# Mutating a minibinder against HI_1544

The target was the uncharacterized NAD(P)H oxidoreductase HI_1544 from Haemophilus influenzae.

Target sequence: MNHLIIFAHPNSVRSFGRAIANRIEQISQENGVNVFFRDLYEMNFNPILSHEELQNANNGIIPEDIQQEHDFILQADLITLVYPLWWMGFPAILKGYLDRVLSHGFAYKTENGESVGLLKNKQMQQFITIGSNVDKYKEFGVDKSLNHCLINGLFNYCGIENVEFELFGDIHLIDDKARKAMIELAAQKTQAKLTALLKEKE

Starting binder sequence: MKKLQYVPKASDVYGETIAPKKVEVDGYEIHIIIYRFDDGEYALLVVVIDPNGNYFFYYAEFTEEDL

All structures and binding outcomes here were computed predictions, not assay measurements.

## Design 1: P20->K

The short version for P20->K: better predicted binding. The starting binder had no reliable placement on the target, whereas K20, in the binder's first strand, hydrogen-bonded to the backbone of target H172, L173 and I174. Lysine's amine suits backbone carbonyls, and removing proline may also have helped the strand form. This design became the baseline.

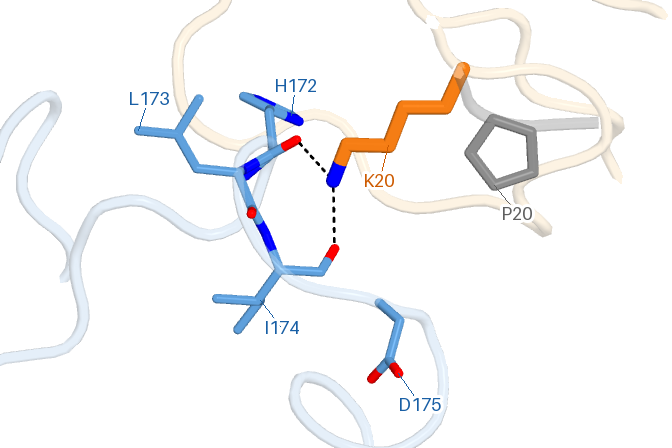
P20->K beside target H172, L173, I174 and D175, with the old side chain gray, the new one orange and target residues blue. Here and below, any dashes link polar atoms that lie close in one sampled model; a bond that most other predictions lack is treated as absent in the text.

## Design 2: D12->G

Scoring D12->G suggested about unchanged binding. In a binder loop, D12 had hydrogen-bonded to target H9 and T129, while glycine kept only the backbone bond to target F16. The aspartate side chain therefore seemed dispensable, perhaps because its bonds barely repaid the cost of shedding water. The baseline kept D12.

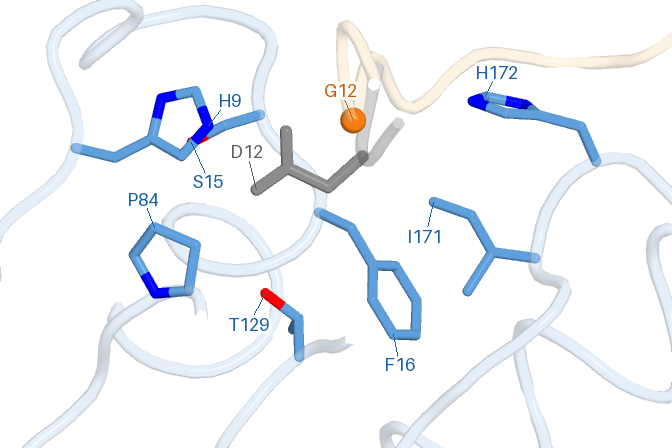
D12->G with nearby target residues, including H9, F16, T129 and H172.

## Design 3: Y35->F

Versus the baseline, Y35->F was predicted to be the weaker binder. Y35, in the second strand, had leaned against target H172 and R179 and hydrogen-bonded to both. Phenylalanine kept only the packing against H172, and binder T17 lost its bonds to target D176. The hydroxyl apparently mattered in this polar patch, and Y35 stayed.

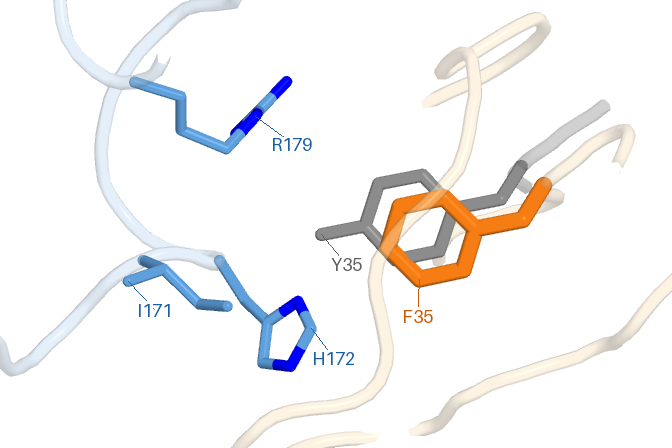
Y35->F beside target I171, H172 and R179.

## Design 4: F37->Y

According to the structural model, F37->Y probably decreased binding. Either ring at this second-strand position rested against target R14. Elsewhere, binder T17 and K20 lost hydrogen bonds to target D176 and I174, respectively, so the added hydroxyl may have shifted the fit. The mutation was dropped.

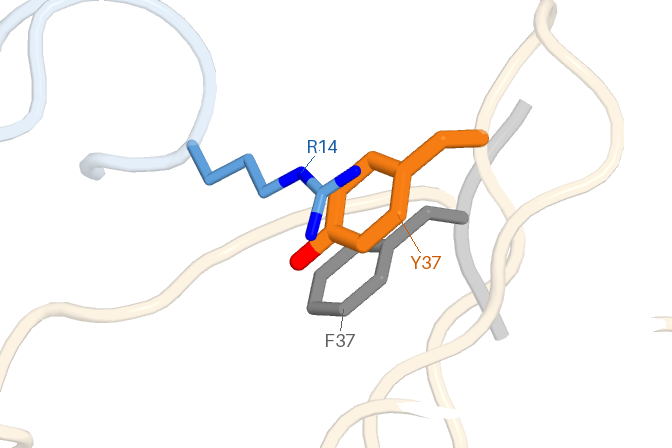
F37->Y beside target R14.

## Design 5: D12->V + Y14->D + D39->Y

In short, D12->V + Y14->D + D39->Y was expected to make binding far worse. No dependable pose remained. Besides removing D12's polar side chain, these loop mutations took away D39's salt bridge to target R14 and the Y14 ring that had covered target S15, F16, A19, R179 and I183. Putting a charge on that partly hydrophobic patch was a plausible cause, though not an isolated one. None was kept.

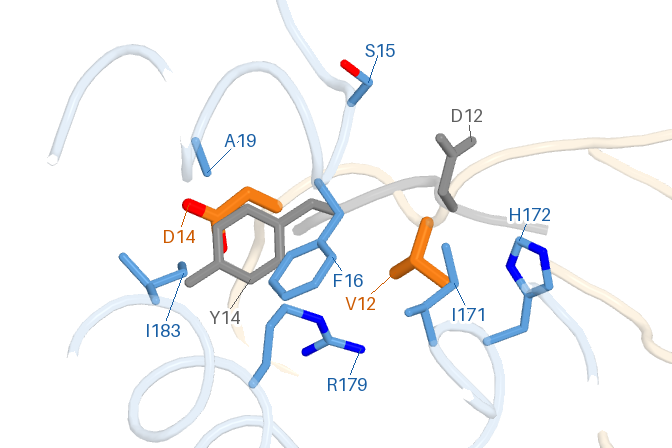
D12->V + Y14->D with target residues including F16, A19, R179 and I183.

## Design 6: K21->E + Y35->W + Y55->Q

Scoring K21->E + Y35->W + Y55->Q suggested poorer binding, and the binder's placement became uncertain. K21 had made no lasting target contact, but Y35 had bonded to target H172 and R179, and fourth-strand Y55 had lain against target S132 and D170. Tryptophan's bulk or the loss of the Y55 ring could have hurt, but the effects could not be separated. The baseline stood.

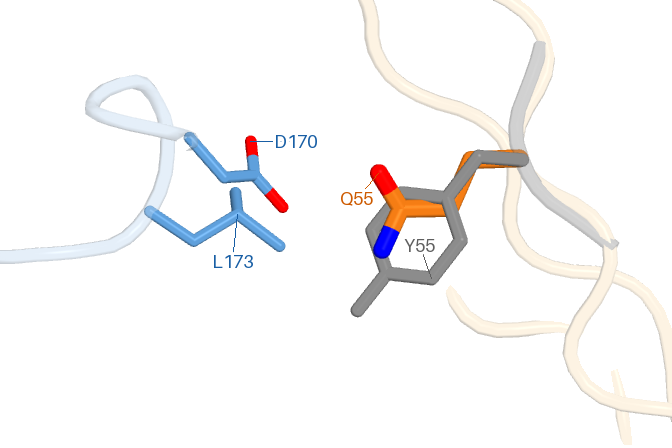
Y55->Q near target D170 and L173, with the old binder laid onto the new pose.

## Design 7: F37->V

Against the baseline, F37->V was predicted to bind about equally well. Valine still touched target R14, and binder D38 gained a salt bridge to that arginine, while some contacts with target T129 and R179 disappeared. An aromatic ring seemed unnecessary here. The baseline retained F37.

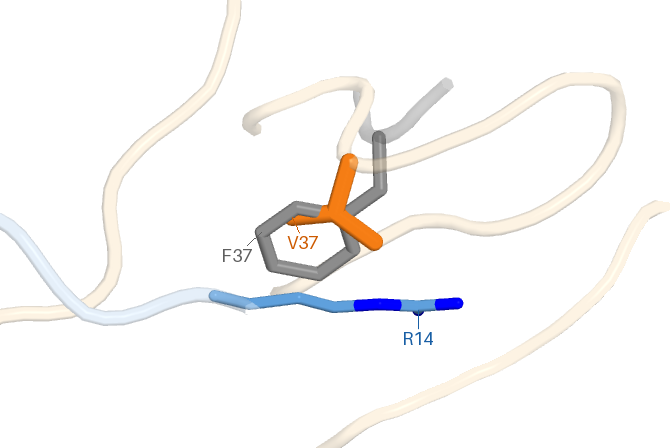
F37->V beside target R14.

## Design 8: Y55->R

In the structural model, Y55->R left binding essentially unaffected. Tyrosine's packing against target S132 and D170, and its hydrogen bond to D170, gave way to a salt bridge with that aspartate. Charge pairing plausibly made up for the lost ring. The mutation was not carried forward.

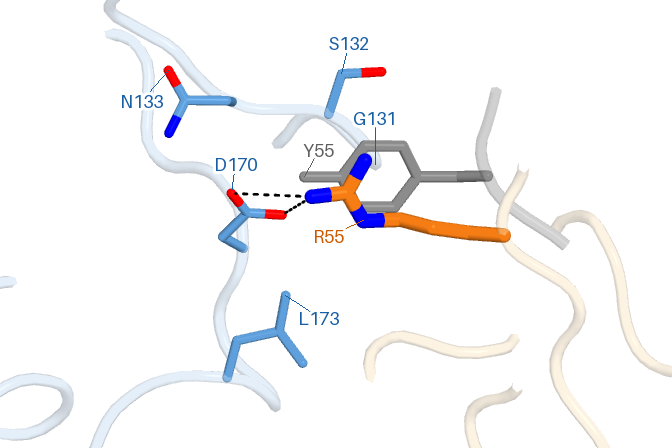
Y55->R among target G131, S132, N133, D170 and L173.

## Design 9: K9->H + D12->Q + Y35->K

The short version for K9->H + D12->Q + Y35->K: worse predicted binding. Binder H9 reached target W87 as well as W86, and Q12 kept bonds to target F16 and T129. However, K35 lost the tyrosine's contacts and put a positive charge near target R179. That repulsion may have outweighed any gains, though it was not tested alone. The set was discarded.

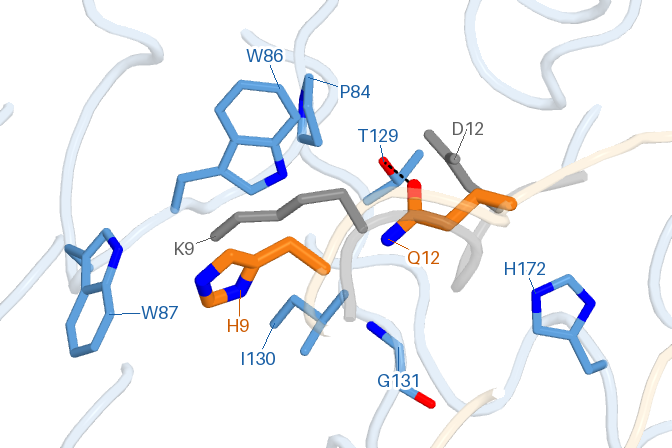
K9->H + D12->Q with target residues including W86, W87 and T129.

## Design 10: Y14->K + E16->Q + H31->L

Scoring Y14->K + E16->Q + H31->L suggested far poorer binding. In the baseline, Y14 had covered the patch around target F16 and I183, first-strand E16 had grazed target D176, and second-strand H31 had met target L173. The new contacts were unknown, so losing the Y14 ring was only a suspected cause. The baseline was unchanged.

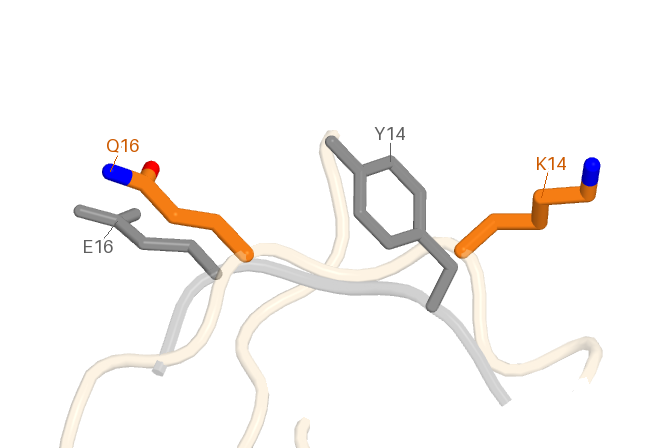
Y14->K + E16->Q, with the old binder laid onto the new pose and no target residue close enough to draw.

## Design 11: K20->T

Versus the baseline, K20->T was predicted to be a slightly weaker binder. Threonine, presumably too short, lost lysine's bonds to the backbone of target H172, L173 and I174. The small penalty hinted that part of the earlier P20->K gain had come from removing proline. K20 stayed.

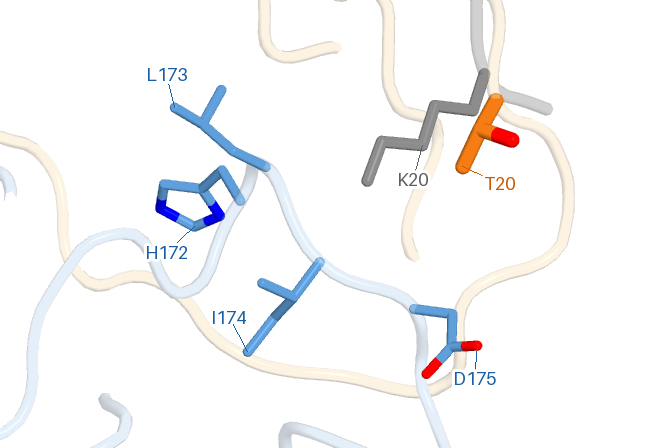
K20->T beside target H172, L173, I174 and D175.

## Design 12: K9->H

According to the structural model, K9->H increased binding. Lysine in this binder loop had rested against target W86, whereas histidine only brushed W86 and W87. A small aromatic ring might suit those tryptophans, but such faint contacts did not explain the gain. H9 joined K20 in the baseline.

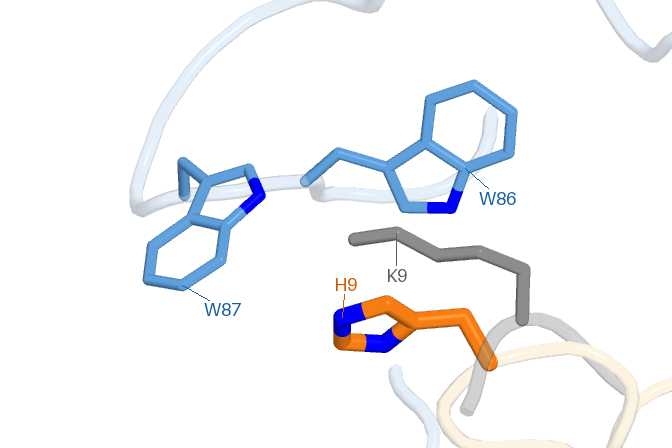
K9->H beside target W86 and W87.

## Design 13: S11->P + D12->G + E41->D

In brief, S11->P + D12->G + E41->D was predicted to improve binding. The backbone bond from binder position 11 moved from target H172 to target H9, while G12 picked up H172 and kept the bond to target F16. Third-strand D41 preserved glutamate's salt bridge to target R14. Rigid proline beside flexible glycine may have shaped the loop favorably, though this design could not apportion credit. All three entered the baseline.

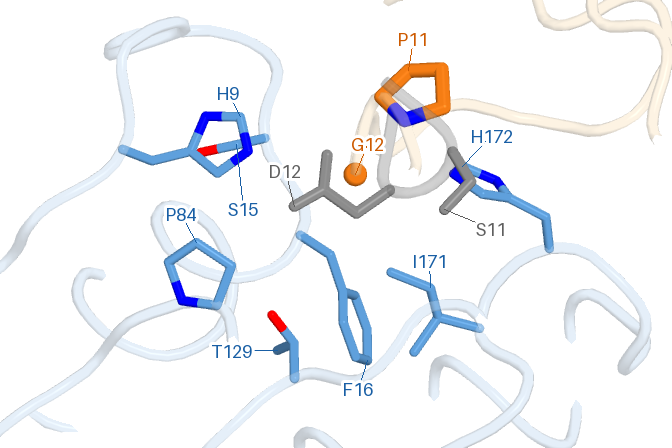
S11->P + D12->G with target residues including H9, F16 and H172.

## Design 14: E16->K + F37->Q + V47->M

Scoring E16->K + F37->Q + V47->M pointed to much poorer binding. K16 still only grazed target D176, Q37 still met target R14, and third-strand M47 touched target H172 in addition to L173. Meanwhile, binder P11 and G12 lost their new backbone bonds. Methionine might have crowded H172, but no single mutation could be blamed. None was kept.

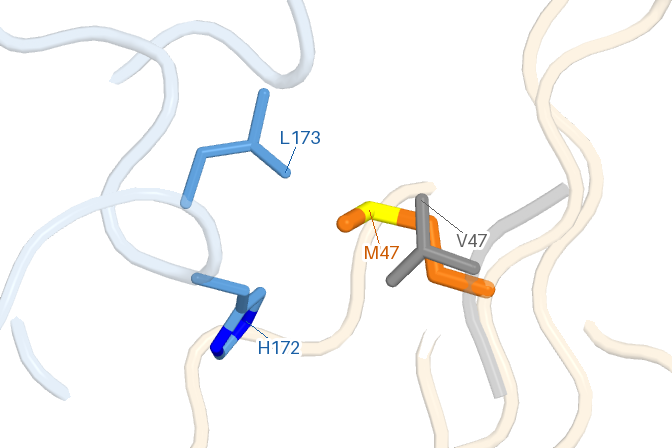
V47->M beside target H172 and L173.

## Design 15: H9->K

Compared with the baseline, the binder's H9->K reversion was predicted to bind more weakly. Both side chains lay against target W86 and W87 in this background, although binder Y55 lost contact with target G131. The contacts offered little explanation, but the result agreed with Design 12. Histidine stayed.

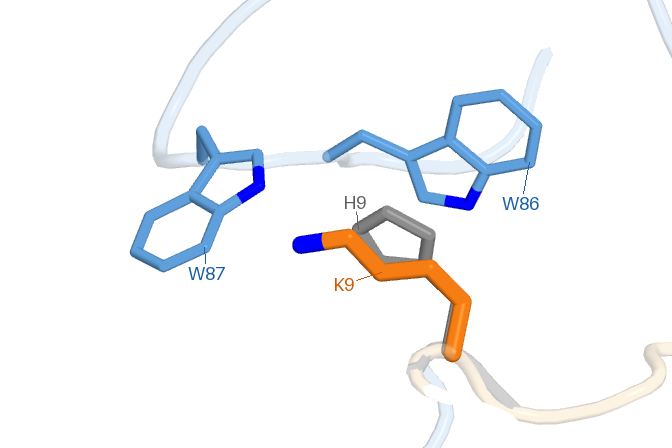
Binder H9->K beside target W86 and W87.

## Design 16: H9->W + A10->K + G12->K

According to the model, H9->W + A10->K + G12->K greatly decreased binding and left no trustworthy pose. Binder H9 had met the target's tryptophan pair, A10 had skimmed target G131 and H172, and G12 had bonded through its backbone. Three larger side chains may have overfilled the space available to this loop. The set was dropped.

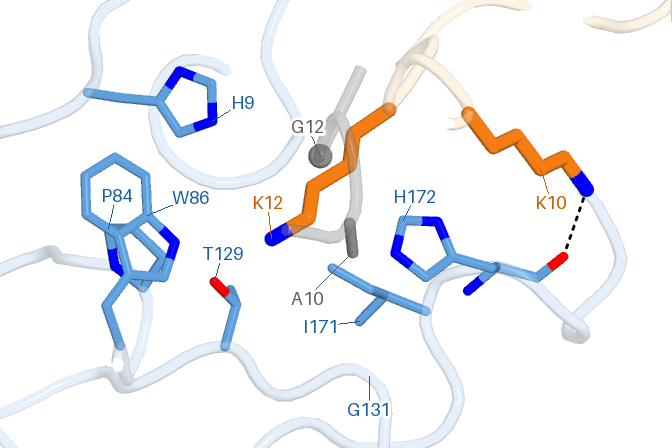
A10->K + G12->K with target residues including H9, W86, G131 and H172.

## Design 17: P11->S

The short version for P11->S: worse predicted binding. Serine hydrogen-bonded to target H172, but the backbone bonds from position 11 to target H9 and from G12 to H172 disappeared. This reversion isolated a contribution from proline alongside G12, plausibly through holding the loop in shape. P11 stayed.

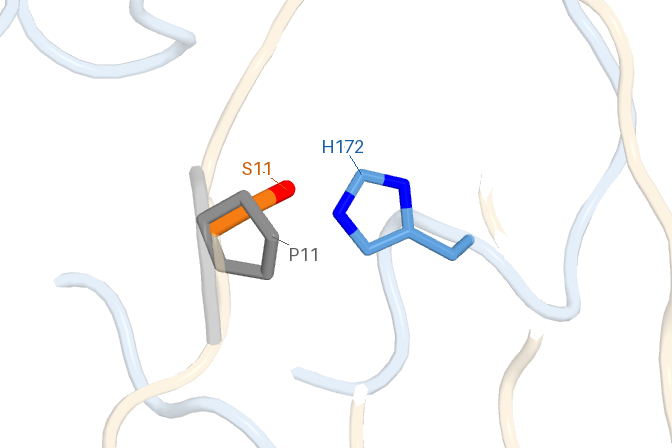
P11->S beside target H172.

## The final design

Design 13 was the best overall, carrying K9->H + S11->P + D12->G + P20->K + E41->D. It was predicted to bind far better than the start, and its interface was modelled with moderate confidence.

Final binder sequence: MKKLQYVPHAPGVYGETIAKKKVEVDGYEIHIIIYRFDDGDYALLVVVIDPNGNYFFYYAEFTEEDL

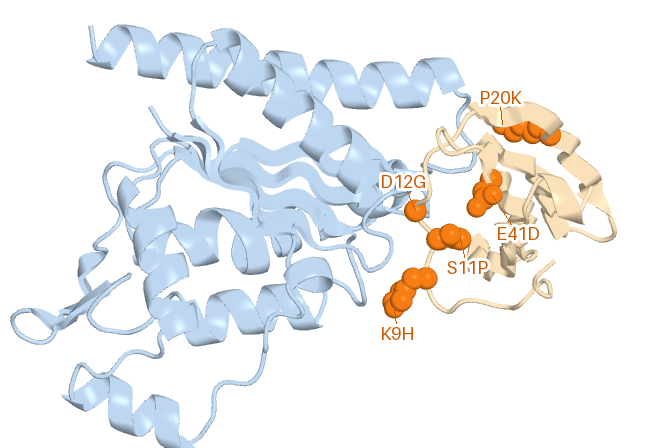
The final complex, with the target pale blue, the binder pale orange and side chains that differ from the start as orange spheres.

## What this target wants from a binder

The predictions favored a compact binder loop, with H9 against target W86 and W87, and P11 and G12 presenting their backbone to target H9, F16 and H172. They also favored Y35, with its hydroxyl, at target H172 and, more mildly, K20 reaching the backbone around target L173.

Other positions carried the modelled interface without being tested alone. Aromatic Y14 covered target F16, A19, R179 and I183, and polar T17 bonded to target D176 and R179. H31, I33, L45 and V47 lined target H172 and L173, while acidic D39, D41 and E61 paired with target R14. Binder position 37 tolerated phenylalanine or valine, and position 55 tolerated tyrosine or arginine opposite target D170.

The predictions argued against proline at binder position 20, phenylalanine at 35 and probably tyrosine at 37. Combined mutations suggested, less directly, avoiding charge at 14, lysine or tryptophan at 35, and added bulk across 9, 10 and 12.